# Fitting an antibody to Immunity protein 51

A phenylalanine sits amid arginine, lysine and leucine side chains on a helix of Immunity protein 51, from Actinomycetes. An antibody Fv is modelled against this patch. Structures and outcomes alike are computed, not measured, and may be mistaken.

Target: MDGVEVAEIAPGEYSLSLAAGTTDVDDVISELGHEPNGYFWEGIVELLVRSEAPTLEGRFSSDPEAGAFYATSTDRNALDDLAVLLHAVAADGHRLRRLVKFAEANGFEFDD

Starting Fv: VH: QVQLVQSGAEVKKPGSSVKVSCKASGYTISDYVTHWVRQAPGQGLEWIGYIFPGLDHIEYNQKFKDKATITADESTNTAYMELSSLRSEDTAVYYCARINNSPGYWGQGTLVTVSS VL: DIQMTQSPSTLSASVGDRVTITCSASSSVSSVHWYQQKPGKAPKLLIYTTSNLYSGVPARFSGSGSGTEFTLTISSLQPDDFATYYCHQQDLWHNTFGQGTKVEVK

Predicted structure:
Amino acid sequence: MDGVEVAEIAPGEYSLSLAAGTTDVDDVISELGHEPNGYFWEGIVELLVRSEAPTLEGRFSSDPEAGAFYATSTDRNALDDLAVLLHAVAADGHRLRRLVKFAEANGFEFDD
Amino acid sequence: QVQLVQSGAEVKKPGSSVKVSCKASGYTISDYVTHWVRQAPGQGLEWIGYIFPGLDHIEYNQKFKDKATITADESTNTAYMELSSLRSEDTAVYYCARINNSPGYWGQGTLVTVSS
Amino acid sequence: DIQMTQSPSTLSASVGDRVTITCSASSSVSSVHWYQQKPGKAPKLLIYTTSNLYSGVPARFSGSGSGTEFTLTISSLQPDDFATYYCHQQDLWHNTFGQGTKVEVK
């Protein structure tokens, strides 16, 4: 699996994690001139929420780091839905490339 | 050479619809945002919306979300905008434009005239 | 939506004048583009991403600004510069043009 996990971290509080630098798409990220870090993946999450899953807006908080992307929520279903989207992107370099091209076309700046 | 060529001028009656085409050459539309912008006689530029065909992603100015339908055909490298329920105030020149990092490419414009 | 307000709406000037046009955003934007338009023609890009001169545009054009305030400057107006100018913001999901500034012969 591509390292996207959802876990209960306290009673009624959940975290999604993605270990950056360990995905099947890391080489594509680097080819596109980006760093495969948690800040890059925060950008991907923002693009996915806007383009594919607007119903996730406001249902989790992002907490990126150099080695991982994290999102937290009391709403496990929101994080499970986000995990499905991230799994798909992390396993598909063509999809990742399209998201980055979309970002560039809109002047989106990754914090990576 | 990048070029955007639009379909010709249209004269339409109120209540009808029109579909304007924007054929791109010199690049693949799937990788770029194609915008639609209108300009009524004597007025400024007004953004209608855009399409990014690579993700089948479309954004609309809320003013136009019930007026305009933006599409693209990747096989013909052509973007389209359809205007419905035309009214006299929809009389304008309609432009398509490629915007990516350096947004310098505009179509020649299509005059749509709505009169009874 | 972010609203873009240009000032002035009309500007009378002579060849050789320094011309300044401002564009104010209703909330912070990352950058603006500037376009020149002459009657019957499509807009032409002058400045992209606030301060970058587009290819083939004379060096007398410059752009600056950040946040909510942006400026287009023509350092010494030439006969070819009498036109209407638009600012344009492109934040991620939304696009807005200013209402335009007409630069006309004094």

HC and LC mark the antibody's heavy and light chains; unmarked residues belong to the target. Numbering is sequential along each chain. Each design is compared with the baseline, the best so far.

## 1. HC 52 and 55

Problem: What does HC Phe52Tyr + HC Leu55Ile do?

Solution: It ranks far lower, with no reliable pose. In the baseline, HC Phe52 rests against Lys101, Phe102 and Ala105, and HC Leu55 against Arg98, Leu99 and Phe102. An added hydroxyl or a shifted branch may spoil this close fit.

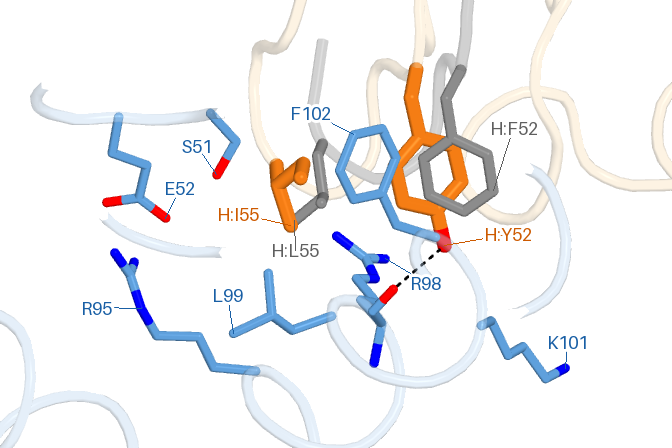
HC Phe52Tyr + HC Leu55Ile near Arg98, Leu99, Lys101 and Phe102, with old side chains gray, new ones orange and target residues blue. These views use one predicted model apiece and draw its polar contacts as dashes; a bond that most other predictions lack is treated as absent in the text.

## 2. HC 32 and LC 90

Problem: How does HC Tyr32Asp + LC Gln90Asn fare?

Solution: The pair is predicted to improve binding and becomes the baseline. HC Tyr32 had no steady contact, but aspartate forms a salt bridge with Lys101, while HC Asp31 leaves that lysine for His94. LC Asn90 keeps the hydrogen bond to Ala105's backbone and adds one to Glu104's. Either replacement could be responsible.

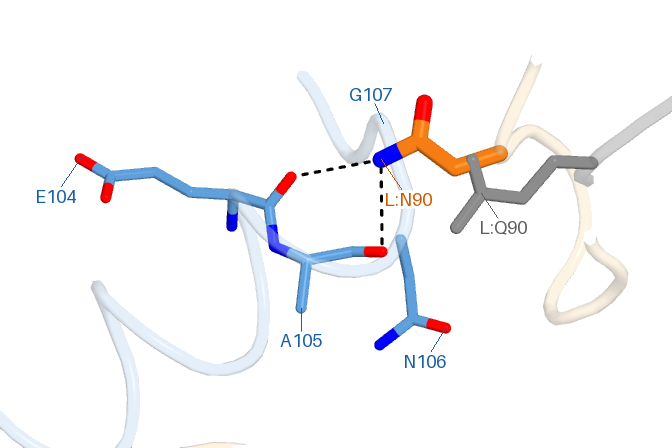
LC Gln90Asn beside Glu104, Ala105 and Asn106.

## 3. HC 30 and 101

Problem: What follows from HC Ser30Val + HC Asn101Trp?

Solution: Predicted affinity drops sharply. HC 30 only grazes Arg98 either way. Tryptophan lies against Glu104, which asparagine merely brushed, and HC Asp31 loosens against His94. These small shifts do not explain so large a loss.

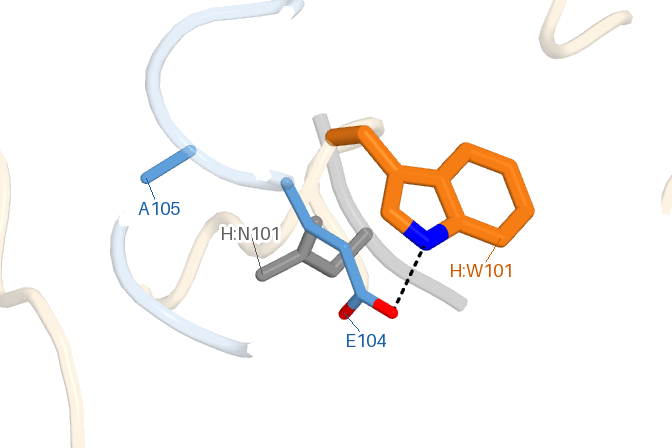
HC Asn101Trp near Glu104 and Ala105, with the old binder overlaid on the new pose.

## 4. HC 33 and 101

Problem: Does HC Val33Ile + HC Asn101Ser matter?

Solution: It ranks about level, so the baseline stays. Isoleucine trades valine's contact with Ala105 for glancing ones with Phe102, Ala105 and Asn106, and serine loses a faint touch on Glu104. Small gains and losses elsewhere may cancel.

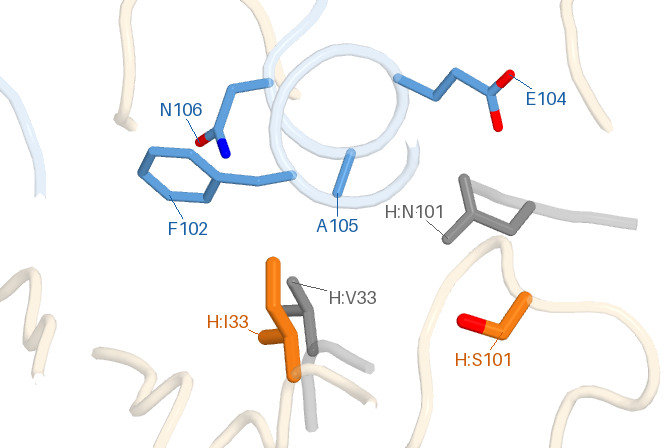
HC Val33Ile + HC Asn101Ser near Phe102, Glu104, Ala105 and Asn106.

## 5. HC 50 and 52

Problem: Where does HC Tyr50Arg + HC Phe52His rank?

Solution: Far below the baseline, and its pose is uncertain. HC Tyr50 met Phe102 and hydrogen-bonded to Asn106, while HC Phe52 lay across Arg98, Lys101 and Phe102. More polar side chains probably cover this surface poorly, and arginine brings positive charge toward a basic helix.

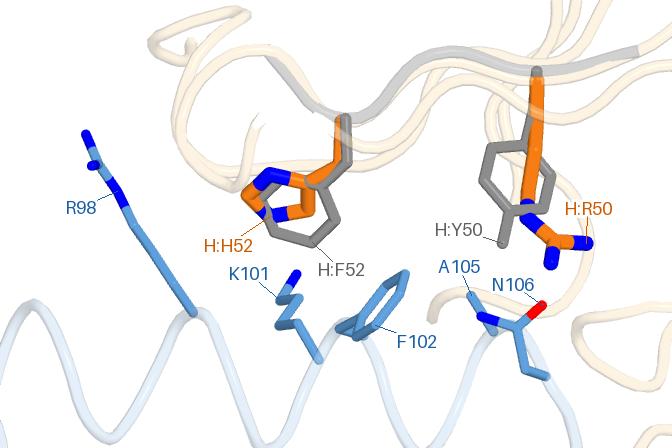
HC Tyr50Arg + HC Phe52His overlaid on the earlier pose, near Arg98, Lys101, Phe102 and Asn106.

## 6. HC 55 and 57

Problem: What is the effect of HC Leu55Asn + HC His57Arg?

Solution: It is expected to hurt badly, and no dependable pose emerges. Asparagine is a poor stand-in for leucine against nonpolar Leu99 and Phe102. HC His57 bonded to the backbone of Arg50, whose charge might repel an incoming arginine.

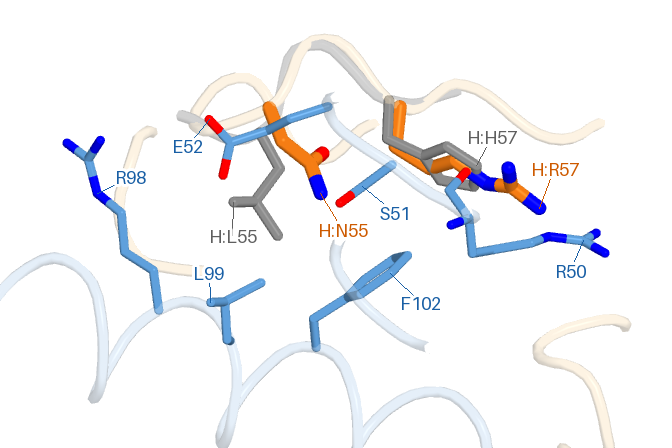
HC Leu55Asn + HC His57Arg overlaid on the earlier pose, near Arg50, Ser51, Leu99 and Phe102.

## 7. HC 31 and 52

Problem: And HC Asp31Asn + HC Phe52Gly?

Solution: This design ranks much lower and cannot be placed with confidence. HC Asp31 hydrogen-bonded to His94 and formed a salt bridge with Arg98, which neutral asparagine cannot make. Glycine removes the ring that covered Phe102. Both losses plausibly count.

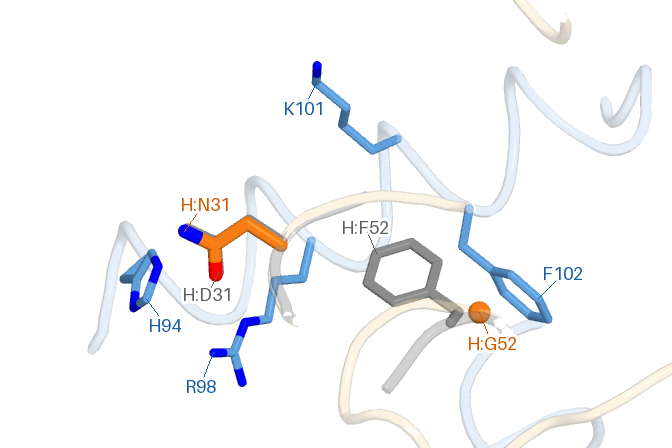
HC Asp31Asn + HC Phe52Gly overlaid on the earlier pose, near His94, Arg98, Lys101 and Phe102.

## 8. HC 34 and 57

Problem: What comes of HC Thr34Asn + HC His57Tyr?

Solution: It is expected to enhance affinity, and both replacements carry forward. Like histidine, tyrosine lies against Arg50, Ser51 and Phe102, but it hydrogen-bonds to Arg50 itself rather than its backbone. A larger ring with a hydroxyl may suit this partly polar spot. HC 34 has no steady contact before or after, though it could act indirectly.

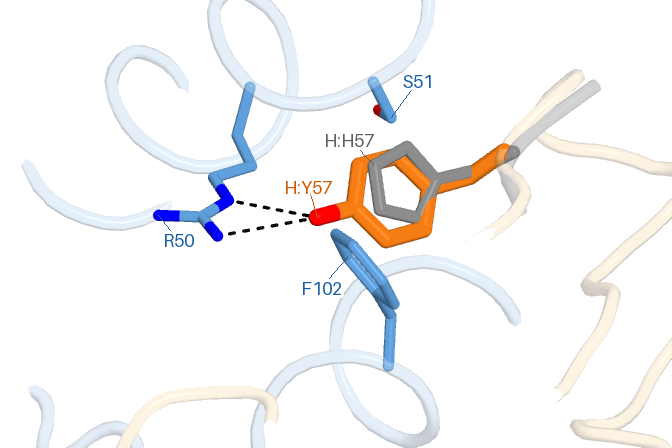
HC His57Tyr beside Arg50, Ser51 and Phe102.

## 9. HC 50 and 55

Problem: How does HC Tyr50Asn + HC Leu55Trp compare?

Solution: It is predicted to impair binding severely. Asparagine gives up tyrosine's contact with Phe102 and its hydrogen bond to Asn106. Tryptophan still covers Arg98, Leu99 and Phe102, reaching Arg95 instead of Glu52. HC Asp31 loses His94, so the bulkier ring may nudge the antibody out of position.

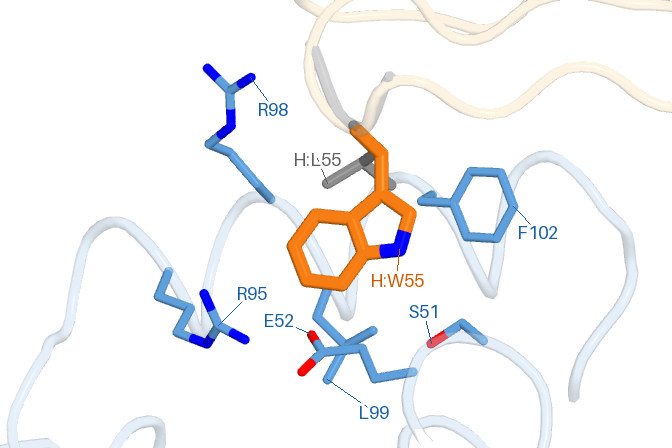
HC Leu55Trp near Arg95, Arg98, Leu99 and Phe102, with the old binder overlaid on the new pose.

## 10. HC 33 and 101

Problem: What happens with HC Val33Phe + HC Asn101Arg?

Solution: The design ranks lower. Phenylalanine extends valine's contact with Ala105 to Phe102 and Asn106, but HC Tyr50 no longer sits snugly against Asn106, nor HC Asp32 against Lys101. The ring may crowd its neighbors. Arginine finds no steady partner.

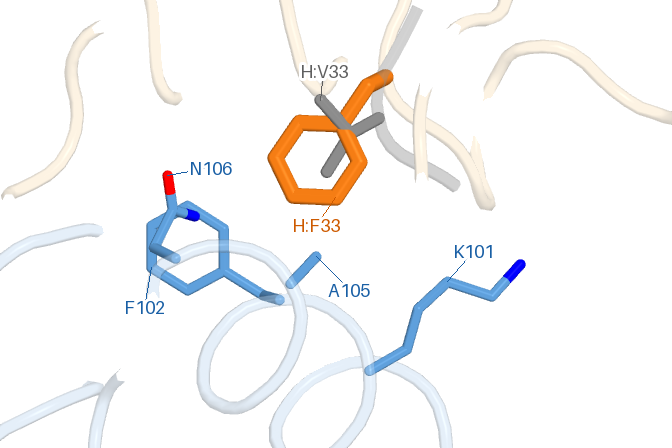
HC Val33Phe near Lys101, Phe102, Ala105 and Asn106.

## 11. HC 30 and LC 30

Problem: What does HC Ser30Pro + LC Ser30Arg bring?

Solution: It is expected to reduce affinity. Where LC Ser30 only skimmed Gly107, arginine lies against it and forms a salt bridge with Glu109. Proline, like serine, hardly reaches Arg98, and HC Asn100 loses its hydrogen bond to Ala105's backbone. Proline may strain its loop, and an exposed salt bridge may repay little.

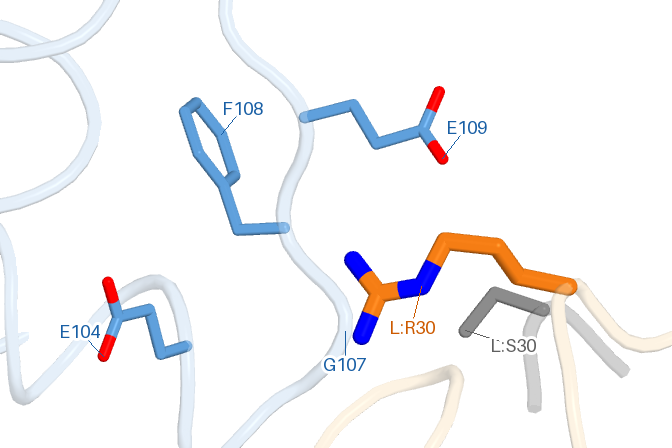
LC Ser30Arg near Gly107, Phe108 and Glu109.

## 12. HC 32 and LC 91

Problem: How about HC Asp32Thr + LC Asp91Ala?

Solution: The pair is expected to hurt. Threonine loses the salt bridge with Lys101, and HC Asp31 takes it over at the cost of His94. Alanine drops faint contacts with Asn106 and Gly107. The basic helix seems to prefer both HC aspartates, though neither replacement is tested alone.

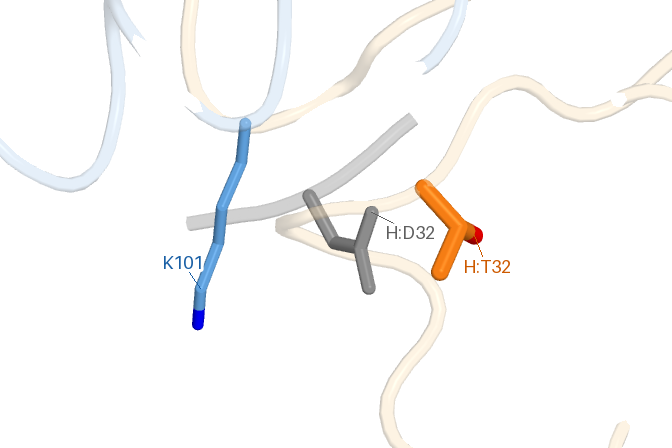
HC Asp32Thr beside Lys101.

## 13. HC 52 and 56

Problem: Where does HC Phe52Leu + HC Asp56Arg land?

Solution: It ranks far lower. Leucine keeps Phe102 but loses Arg98 and Lys101, suggesting that a flat ring spans their long side chains better. Arginine loses aspartate's slight contact with Ser51 and adds positive charge facing a basic site.

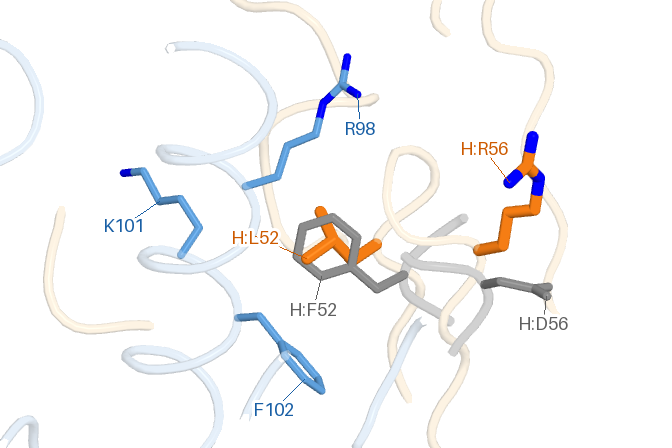
HC Phe52Leu + HC Asp56Arg near Arg98, Lys101 and Phe102.

## 14. HC 31 and 55

Problem: What results from HC Asp31Asn + HC Leu55Gly?

Solution: Modelled binding weakens greatly, leaving no trustworthy pose. The charge that paired with Arg98 disappears, as does the side chain that filled the space by Glu52, Arg98, Leu99 and Phe102. Their shares of the loss cannot be separated.

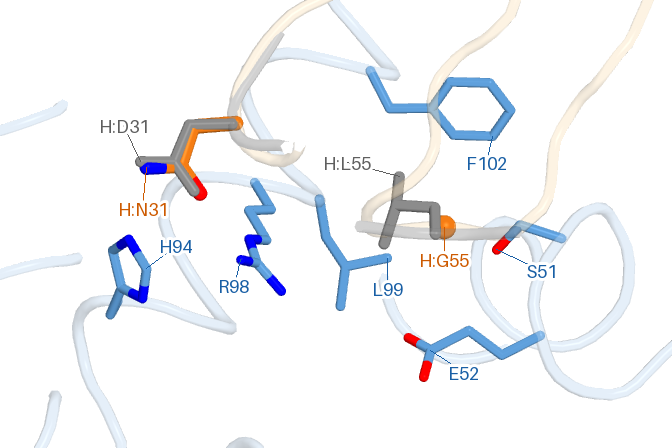
HC Asp31Asn + HC Leu55Gly overlaid on the earlier pose, near His94, Arg98, Leu99 and Phe102.

## 15. HC 33 and LC 92

Problem: How does HC Val33His + LC Leu92Gln perform?

Solution: It ranks higher and becomes the baseline. Histidine trades valine's contact with Ala105 for Lys101 and Phe102, and hydrogen-bonds to Asn106, which isoleucine and phenylalanine could not do. That may outweigh HC Asn100's lost bond to Ala105. LC 92 keeps its backbone hydrogen bond with Asn106, and glutamine's own contribution is unknown.

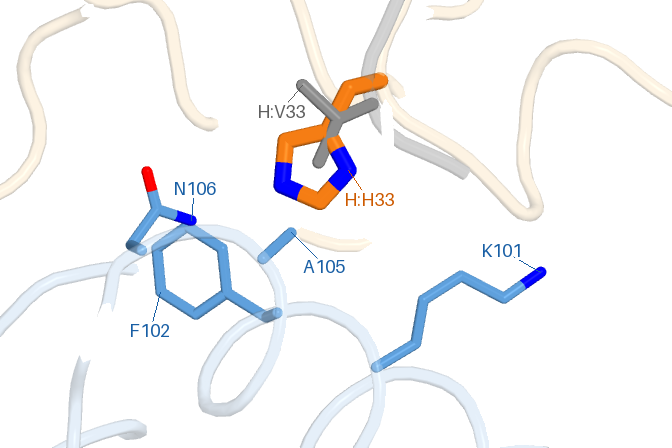
HC Val33His near Lys101, Phe102, Ala105 and Asn106.

## What the target wants

The best design carries HC Tyr32Asp + HC Val33His + HC Thr34Asn + HC His57Tyr + LC Gln90Asn + LC Leu92Gln. It ranks far above the start, with a confidently predicted interface.

Final Fv: VH: QVQLVQSGAEVKKPGSSVKVSCKASGYTISDDHNHWVRQAPGQGLEWIGYIFPGLDYIEYNQKFKDKATITADESTNTAYMELSSLRSEDTAVYYCARINNSPGYWGQGTLVTVSS VL: DIQMTQSPSTLSASVGDRVTITCSASSSVSSVHWYQQKPGKAPKLLIYTTSNLYSGVPARFSGSGSGTEFTLTISSLQPDDFATYYCHQNDQWHNTFGQGTKVEVK

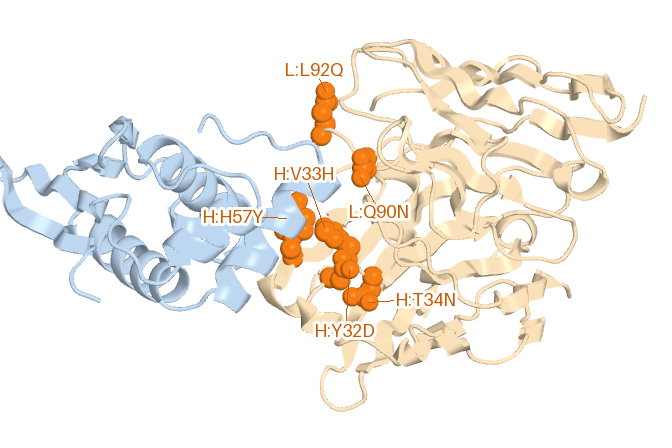
The final complex, with the target pale blue, the binder pale orange and side chains that differ from the start as orange spheres.

The predictions favor enclosing Phe102 with rings at HC 33, 52 and 57 and LC 93, plus leucine at HC 55. Around that core they favor acids facing bases: HC Asp31 with Arg98, HC Asp32 with Lys101, and HC Glu59 with Arg50. The helix end suits hydrogen-bonding partners, with HC His33, HC Tyr50 and the backbone of LC 92 meeting Asn106, and LC Asn90 meeting Ala105's backbone.

They disfavor replacing HC Tyr50, Phe52 or Leu55, removing the HC 31 or 32 acids, and adding arginine or tryptophan at the positions tried. Because replacements come in pairs, these single-position lessons remain inferences.